Side-chain recognition between a minibinder and a RadC-like JAB domain protein

The target was a RadC-like JAB domain-containing protein from Micromonosporaceae, possibly a single domain of it.

Target sequence: MSEPPVLDSPEAIEAHLSESIARADRGRRGVRFVLCDADNRVRLHCPVDDLPPRSDPADCAHTISVFAGALIASEPHGALLVALTRPGSSAVQDVDRVWFHSAYEVCAKMGVRLLGIYLMTPTDQREILLDDAL

Starting minibinder, 74 residues: MTFREFFWKRAKKHKEELERVAKKYGVDLVIGDDPEELKLSLKESKEAERVYYLIWLAVLMGIPYEEVEKMFKQ

Computed backbone of the complex, before any changes:
């Protein structure tokens, strides 16, 4: 069976990210955009590799808006999942907070369902939640 | 390296293809000789809007526009 994964629970999301992001890539600074259809079925996995170590909020917001706009154009009522990769531990850093706020603010403005934002590091993976981003 | 430099370097990587696609579909694209010159803007049309997003995807992902288009075809 080769049907695409359906991301309808935190467990399904974590399984997809664990399977689709090679361990070698988790130490490299990047962001992955997973574009899903209206049933949360994965349609595309789009890597943006080799990001600069510091993130300007406007540039992060622009980046999110490009993938959100592409999603709107291709998947009616679709959903977006964001996964960050970088060296270090999964302890939340300022760069992660910038991505968190940009993802939620842009998706809310554009009417895109955001399934979450995850941090995938060489040692572990986790969802970034509002309490982490404060 | 700044995000501006990151965007610009990736746009330059496929400059001729991106400029050709932008011109064909009415997207204003200037890549330029330094990062501050990189600009994209829309003309009014649904087709140009789609191509605008696909150009930006190609820039961000660092891959040819043709590959992005294949990803998004039916």
């Amino acid at each position: 069976m080769s049907e695409p994964p359906v991301l309808d629970s935190p467990e399904a999301i974590e399984a997809h990210l664990s399977e689709s992001i090679a361990r070698a890539d988790r130490g490299r600074r990047g962001v992955r955009f997973v574009l899903c259809d209206a049933d949360n079925r994965v349609r595309l996995h789009c890597p943006v590799d080799d990001l600069p170590p510091r993130s300007d909020p406007a540039d992060c917001a622009h980046t999110i808006s490009v993938f959100a706009g592409a999603l709107i154009a291709s998947e009616p009522h679709g959903a977006l999942l964001v996964a960050l990769t970088r060296p270090g531990s999964s302890a939340v850093q300022d760069v992660d907070r910038v991505w968190f706020h940009s993802a939620y603010e842009v998706c809310a403005k554009m009417g895109v369902r955001l399934l979450g934002i995850y941090l995938m590091t060489p040692t572990d993976q986790r969802e970034i939640l509002l309490d982490d981003a404060l | 390296m700044t995000f501006r430099e990151f965007f610009w370097k990736r746009a330059k990587k496929h400059k001729e293809e991106l400029e050709r696609v932008a011109k064909k579909y009415g997207v204003d694209l200037v890549i330029g000789d330094d990062p501050e010159e990189l600009k994209l803007s829309l003309k009014e049309s649904k087709e140009a809007e789609r191509v605008y997003y696909l150009i930006w995807l190609a820039v961000l992902m660092g891959i040819p526009y043709e590959e992005v288009e294949k990803m998004f075809k039916q």

The site on the target comprised a helical face running from Asp59 to Ser74, neighbouring strand residues including Leu35, Leu44, Cys46 and Val48, and a loop from Asp50 to Ser55, with Trp99 nearby. All structures were computed, and effects on binding were inferred from those models rather than measured. Each mutant was made from, and compared with, the best design so far, called the incumbent. Mutations always refer to the binder.

1. In p.Arg10Glu + p.Leu60Lys, the arginine had bonded to the backbone of target Asp49 and formed a salt bridge with Asp50, while the leucine had rested on target Thr63, Val66 and Phe67. In the model, the pair appeared to impair binding severely. Glu10 made no lasting contact, Lys60 added hydrogen bonds to target His62 and Thr63, and binder Phe6 and Phe7 lost packing. An acid beside acids and a charge against a nonpolar patch were both plausible causes.

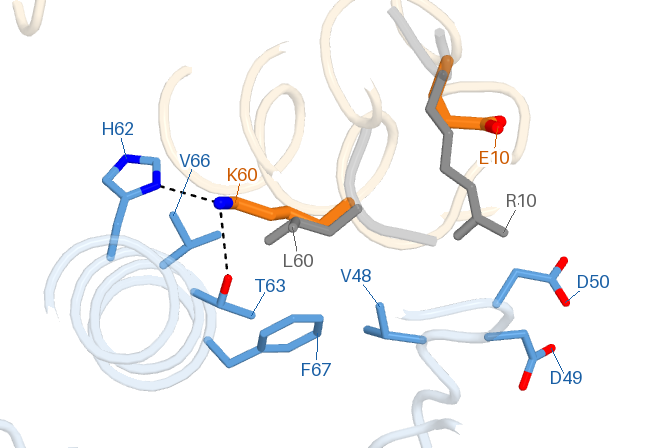
Binder mutations p.Arg10Glu + p.Leu60Lys, with old side chains gray, new ones orange, and target residues including Asp49, Asp50, Thr63 and Phe67 blue. Here and below, any dashes link polar atoms that lie close in one sampled model; the text counts only contacts that most of the models share.

2. The mutant p.Phe6His + p.Phe72Pro replaced a ring lying on target Val48, Leu51 and Pro52 and another lying on target Leu35, Leu44, Ala70 and Ser74. The change was predicted to hurt binding. His6 bonded to the backbone of target Asp50 but left Val48 and Leu51, and Pro72 only grazed target Leu44. Lost nonpolar contact at either position may have been responsible.

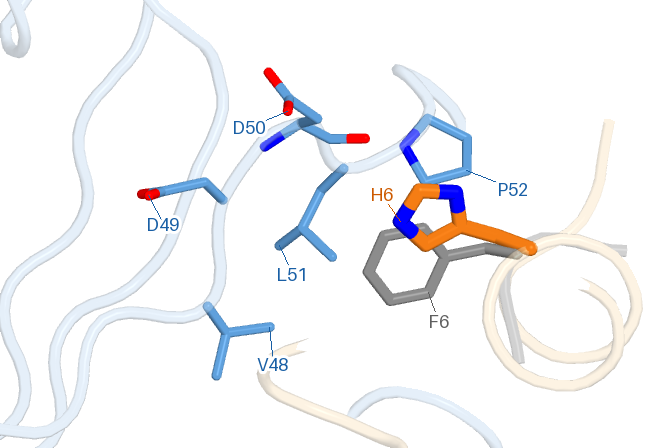
Binder p.Phe6His beside target Val48, Asp50, Leu51 and Pro52.

3. In p.Met61Phe + p.Phe72Val, the same Phe72 was exchanged along with a methionine that had touched target Cys46, Pro47 and Phe67. The mutant was expected to bind far more weakly than the incumbent. It could not be placed reliably on the target, so no contacts were available to explain the result.

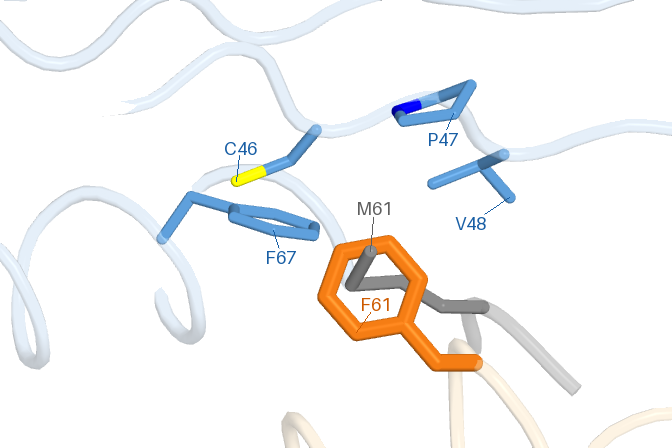
Binder p.Met61Phe with target Cys46, Pro47 and Phe67.

4. The pair p.Phe3Thr + p.Trp56Lys replaced a phenylalanine set among target Leu51, Pro52, Ser55, Asp59 and Trp99, and a tryptophan against target His62 and Val66. Given these mutations, the model anticipated greatly diminished binding. No dependable binding geometry emerged, perhaps because the binder's first and second helices each lost an aromatic anchor.

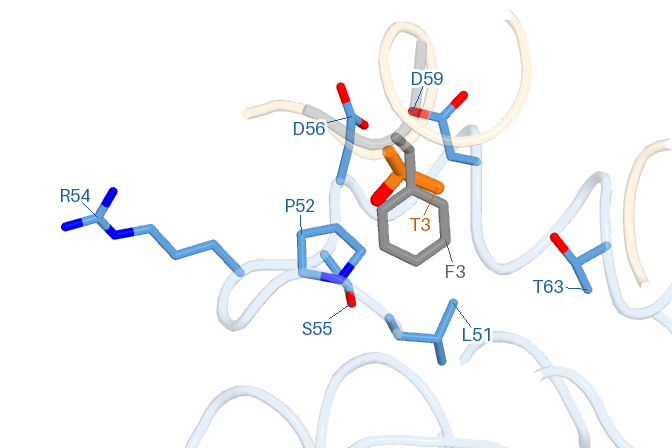
Binder p.Phe3Thr with target Leu51, Pro52, Ser55 and Asp59.

5. In p.Tyr53Met + p.Trp56Phe, that tryptophan changed together with a tyrosine that had covered target Val66 and Gly69. The computed outcome was a much looser binder. Met53 lay on target Gly69 and Ala70, and Phe56 kept the tryptophan's partners, but binder Phe3 withdrew from target Leu51, Pro52 and Trp99. Smaller side chains on the second helix may have altered how the whole binder sat.

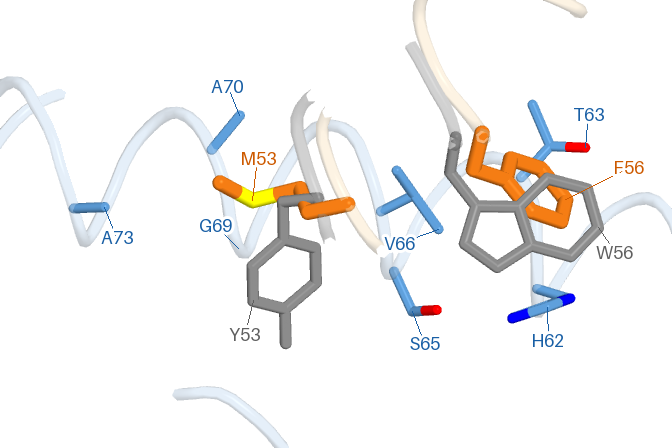
Binder p.Tyr53Met + p.Trp56Phe facing target His62, Val66, Gly69 and Ala70.

6. The mutant p.Phe7His + p.Leu42Tyr altered a ring that had met target Asp59 and His62, and a strand residue with no regular target contact. It appeared to improve predicted binding and became the incumbent. His7 only brushed target His62, Tyr42 stayed off the target, and the contacts of binder Phe3 with target Trp99 and binder Arg10 with target Asp50 lapsed. Histidine may have suited this polar spot, but the contacts did not explain the gain.

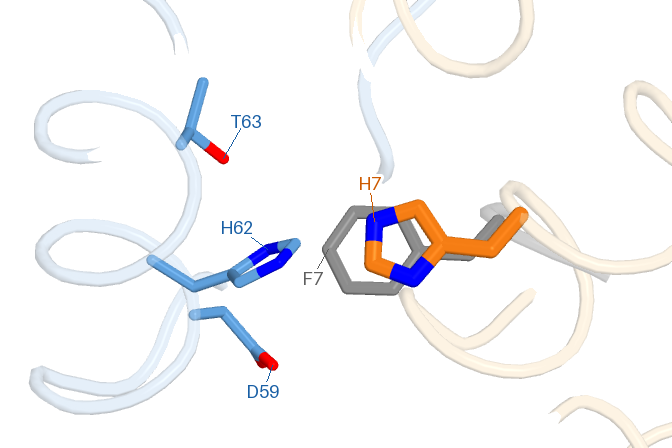
Binder p.Phe7His near target Asp59, His62 and Thr63.

7. Before p.Phe3Trp + p.Trp56Tyr, Phe3 touched target Leu51, Pro52, Ser55 and Asp59, and Trp56 touched target His62 and Val66. The change hurt modelled binding. Trp3 reached target Trp99 and formed hydrogen bonds to Ser55 and the Arg54 backbone, while Tyr56 bonded to target His62. Binder Tyr53, Leu57 and Met61 all lost some packing, however, which may have outweighed the added bonds.

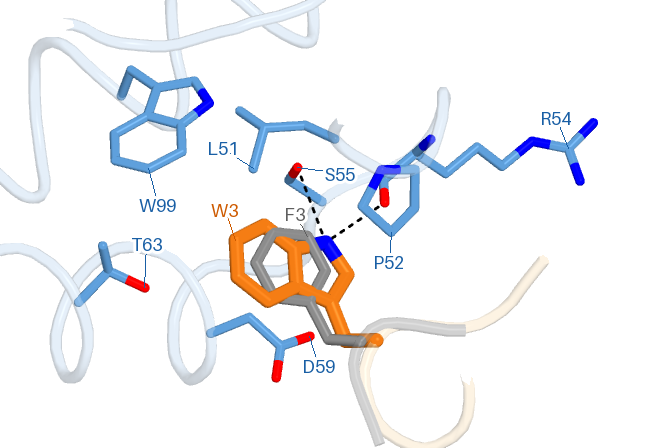
Binder p.Phe3Trp among target Arg54, Ser55, Asp59 and Trp99.

8. In p.Leu57Pro + p.Phe72Ile, the leucine had contacted target Val66, Phe67 and Ala70, and the phenylalanine target Leu35, Leu44, Ala70 and Ser74. The mutant was expected to bind more weakly than the incumbent. Neither new residue reached target Ala70, and Ile72 also lost target Leu35. Proline, lacking a backbone amide hydrogen, may additionally have strained the second helix.

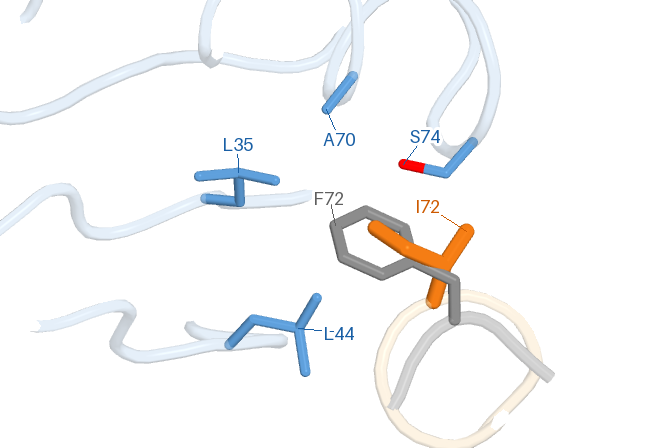
Binder p.Phe72Ile with target Leu35, Leu44, Ala70 and Ser74.

9. The pair p.Met1His + p.Phe6His changed a terminal residue that had skimmed target Pro52 and Pro53, and the ring on target Val48, Leu51 and Pro52. With these mutations, the model anticipated diminished binding. His1 remained marginal, and His6 traded the nonpolar partners for backbone hydrogen bonds to target Asp49 and Asp50. As in the second mutant, polar bonding seemed a poor substitute for hydrophobic packing at position 6.

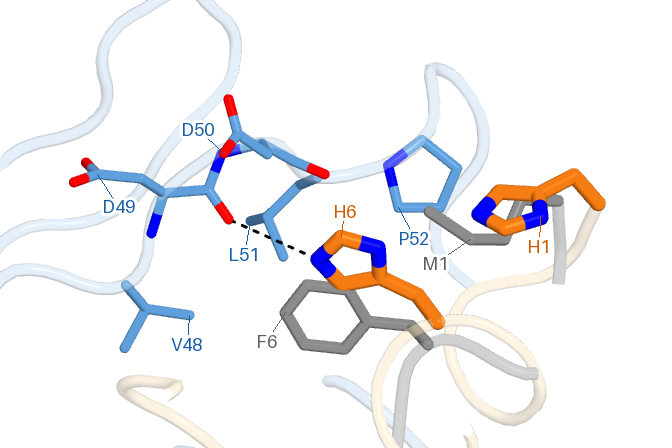
Binder p.Met1His + p.Phe6His beside the target segment from Val48 to Pro52.

10. Neither residue replaced in p.Tyr25His + p.Leu40Ile had been in consistent contact with the target. The pair appeared to have essentially no effect on predicted binding and was not kept. The new side chains also stayed clear of the target, which probably accounted for the indifference.

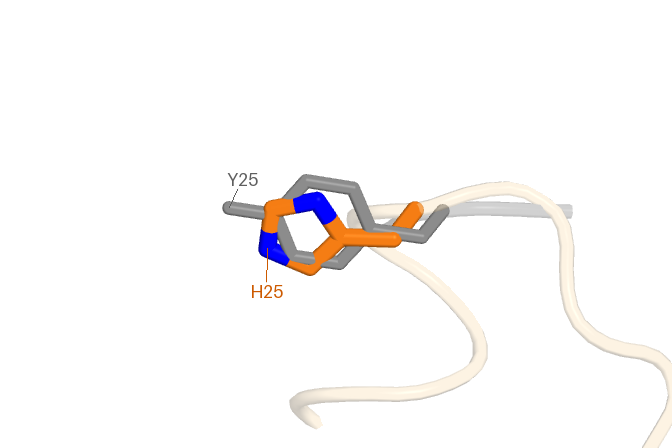
Binder p.Tyr25His, with no target residue near enough to draw.

11. In p.Phe3Tyr + p.Val59Ile, the phenylalanine had lain against target Leu51, Pro52, Ser55 and Asp59, whereas the valine had no settled target partner. The prediction was a likely tighter binder, and both mutations were carried forward. Tyr3 preserved the ring's packing and added a hydrogen bond to target Ser55. That combination was a plausible reason, although Ile59, still off the interface, could have contributed from within the binder.

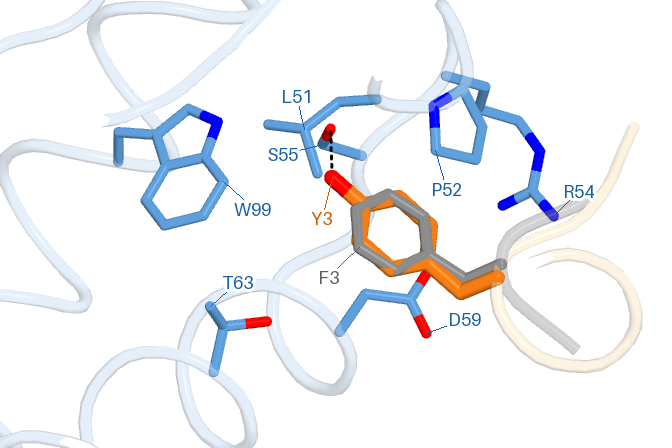
Binder p.Phe3Tyr among target Leu51, Pro52, Ser55 and Asp59.

12. The mutant p.Phe6Ile + p.His7Tyr replaced the ring on target Val48, Leu51 and Pro52 and the histidine at the edge of target His62. The change was computed to be about neutral for binding, and the incumbent stayed. Ile6 held target Leu51 and Pro52, Tyr7 met target Leu51 and bonded to Thr63, and binder Tyr3 switched its hydrogen bond from target Ser55 to Trp99. An aliphatic residue thus seemed acceptable at position 6, at least beside Tyr7.

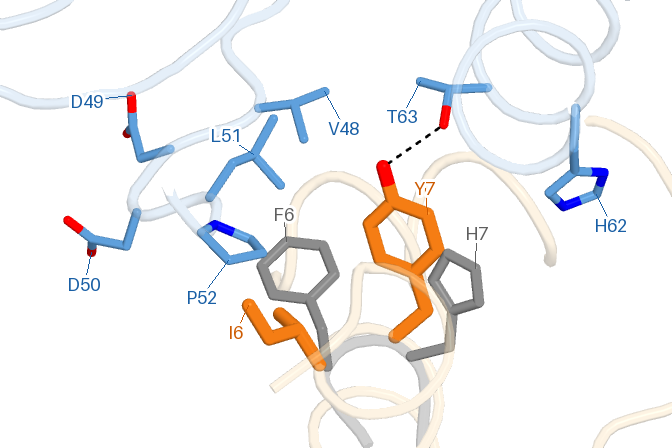
Binder p.Phe6Ile + p.His7Tyr with target Val48, Leu51, Pro52, His62 and Thr63.

13. In p.Arg50Met + p.Met61Trp, the arginine had just reached target Ala73, and the methionine had lain on target Cys46, Pro47 and Phe67. Weaker binding than the incumbent's was expected. Met50 settled on target Ala73 and Trp61 exchanged target Phe67 for Leu44, while binder Leu57 lost target Val66 and Ala70. Together with the third mutant, this suggested, without isolating the cause, that position 61 had little room for a ring.

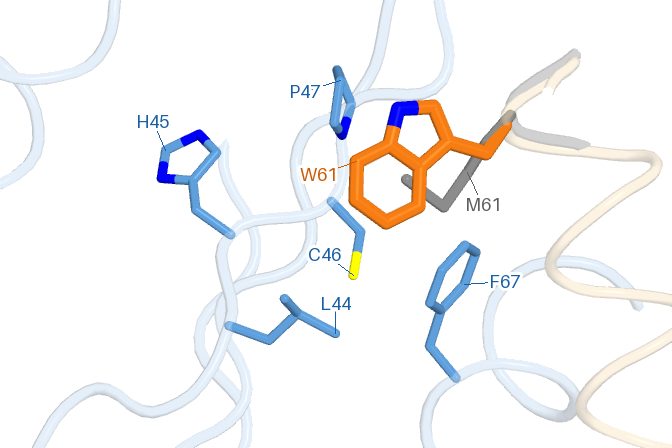
Binder p.Met61Trp beside target Leu44, Cys46, Pro47 and Phe67.

14. The pair p.Tyr3Phe + p.Leu60Phe replaced the tyrosine bonded to target Ser55 and a leucine by then touching target Val48, Thr63, Val66 and Phe67. Given this pair, the model anticipated sharply diminished binding. Phe3 lacked the hydrogen bond. Phe60 kept the leucine's partners, but binder Phe6 lost target Val48 and binder Met61 lost target Phe67. Since earlier incumbents had carried Phe3, crowding at position 60 probably added to the loss.

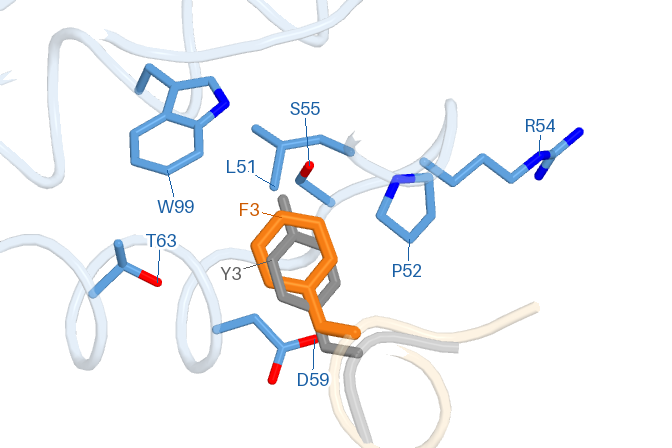
Binder p.Tyr3Phe with target Pro52, Ser55, Asp59 and Trp99.

15. In p.Asp34Lys + p.Leu57Val, the aspartate lay in a loop without stable target contact, and the leucine had touched target Val66, Phe67 and Ala70. The resulting binder was modelled as likely tighter and became the incumbent. Lys34 stayed off the target, Val57 retained only target Phe67, and binder Arg50 closed onto target Ala73, while binder Met61 and Phe72 shed some packing. A shorter side chain may have let the helix settle, or added positive charge may have suited the acidic target; the contacts did not decide the matter.

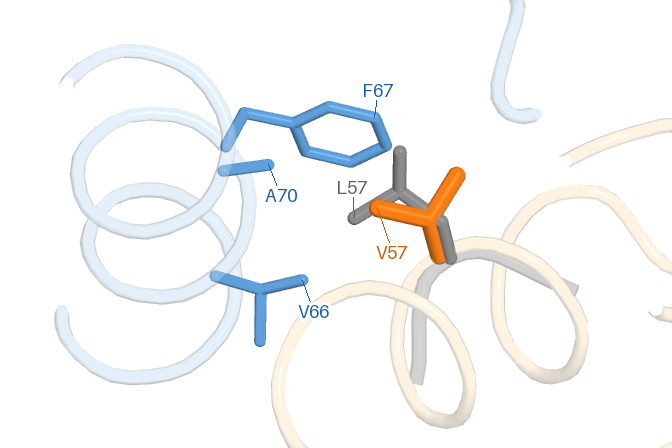
Binder p.Leu57Val facing target Val66, Phe67 and Ala70.

16. The mutant p.Leu54Tyr + p.Phe72Ser altered a leucine in glancing contact with target Ala70 and the ring on target Leu35, Leu44 and Ala70. It appeared to leave predicted binding about unchanged and was not retained. Ser72 lost touch with the target, while Tyr54 rested on target Ala70. Either the tyrosine compensated, or Phe72 mattered less than its contacts implied.

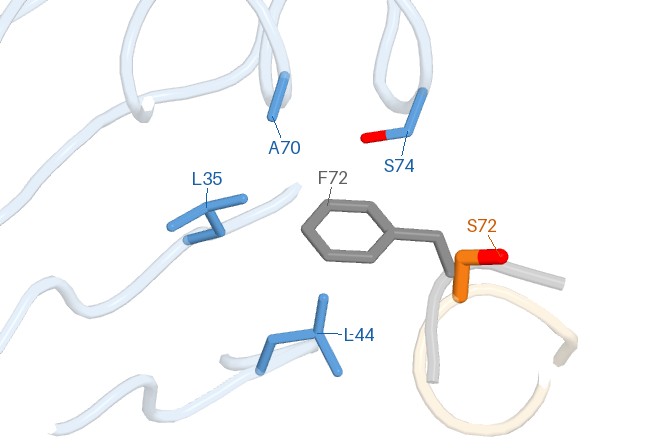
Binder p.Phe72Ser with target Leu35, Leu44, Ala70 and Ser74.

17. In p.Tyr53Arg + p.Trp56Phe, the tyrosine had covered target Val66, Gly69 and Ala70, and the tryptophan target His62 and Val66. The change was predicted to hurt binding. Phe56 kept the same partners, but Arg53 missed target Val66 and binder Arg50 lost its packing on target Ala73. As in the fifth mutant, this helical face seemed to prefer broad rings, though the two positions could not be judged separately.

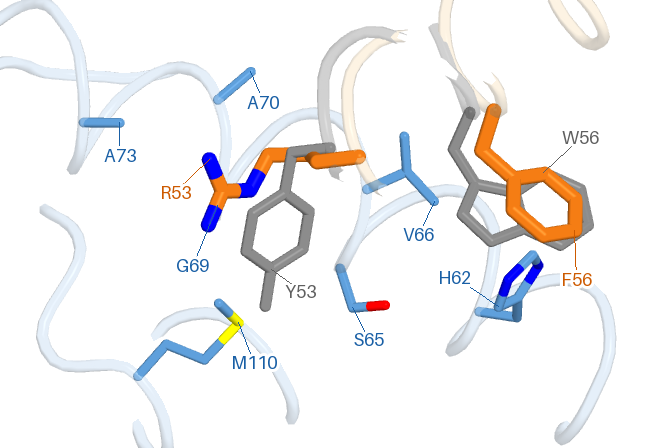
Binder p.Tyr53Arg + p.Trp56Phe facing target His62, Val66, Gly69, Ala70 and Ala73.

18. The pair p.Arg10Met + p.Phe72Met replaced the arginine bonded to the backbone of target Asp49 and the ring on target Leu35, Leu44 and Ala70. With these mutations, the model anticipated roughly unaltered binding, and the incumbent stood. Met10 found no lasting partner, Met72 held target Leu35 and Leu44, and binder Met61 regained target Phe67. Neither original residue seemed indispensable.

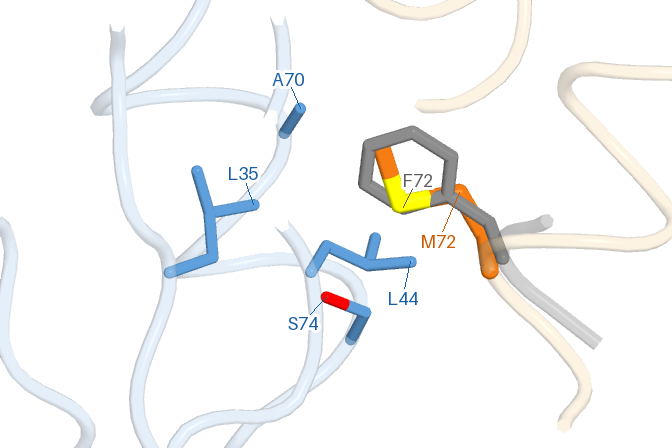
Binder p.Phe72Met near target Leu35, Leu44 and Ala70.

19. In p.Tyr3Gln + p.Met71Trp, the tyrosine had engaged target Leu51, Pro52, Ser55 and Asp59, and the methionine target Leu44. The computed outcome was a binder likely looser than the incumbent. Gln3 still bonded to target Ser55 but left Leu51, and binder Phe6 lost target Val48 and Leu51, although Trp71 added target Cys46. The hydrogen bond was perhaps insufficient without a ring, but the bulk of Trp71 could also have been at fault.

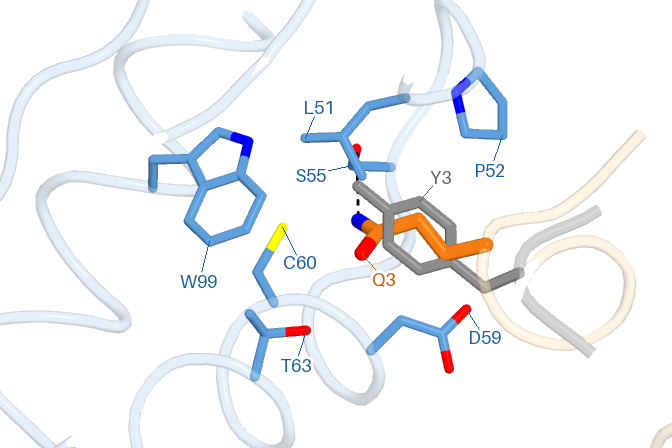
Binder p.Tyr3Gln among target Leu51, Pro52, Ser55 and Asp59.

The best design was the fifteenth mutant, which carried p.Phe3Tyr + p.Phe7His + p.Asp34Lys + p.Leu42Tyr + p.Leu57Val + p.Val59Ile relative to the start. Its interface was modelled with confidence, and its predicted binding was far better than that of the starting design.

Final sequence: MTYREFHWKRAKKHKEELERVAKKYGVDLVIGDKPEELKLSYKESKEAERVYYLIWVAILMGIPYEEVEKMFKQ

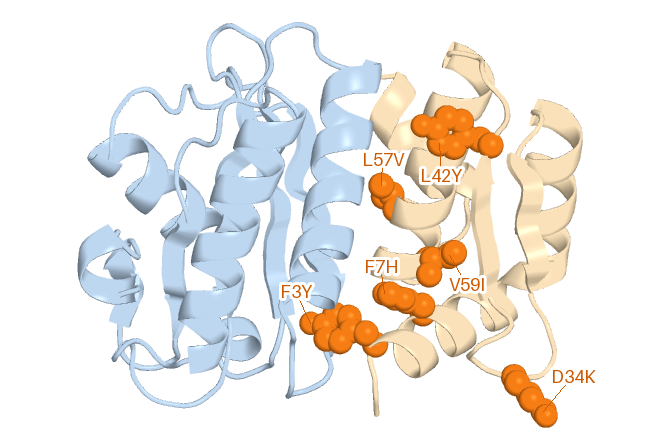
The whole final complex, with the target pale blue, the binder pale orange and side chains that differ from the start as orange spheres.

The predictions favored a largely hydrophobic interface carried by the binder's first two helices. On the first, they favored tyrosine at position 3, combining ring packing with a hydrogen bond to target Ser55, and a nonpolar residue at position 6 against target Leu51 and Pro52. On the second, they favored aromatic Tyr53 and Trp56 around target Val66, compact Val57 and Leu60 against target Phe67, and flexible Met61 on target Cys46 and Pro47. Binder positions 7, 10 and 72 accepted some replacements in suitable company.

Because mutations came in pairs, the warnings were tentative. The predictions disfavored mutants with threonine, glutamine or tryptophan at binder position 3, histidine at 6, replacements at 53 and 56, proline at 57, lysine at 60, or a ring at 60 or 61. Added hydrogen bonds generally did not raise predicted binding when nonpolar packing was lost in exchange.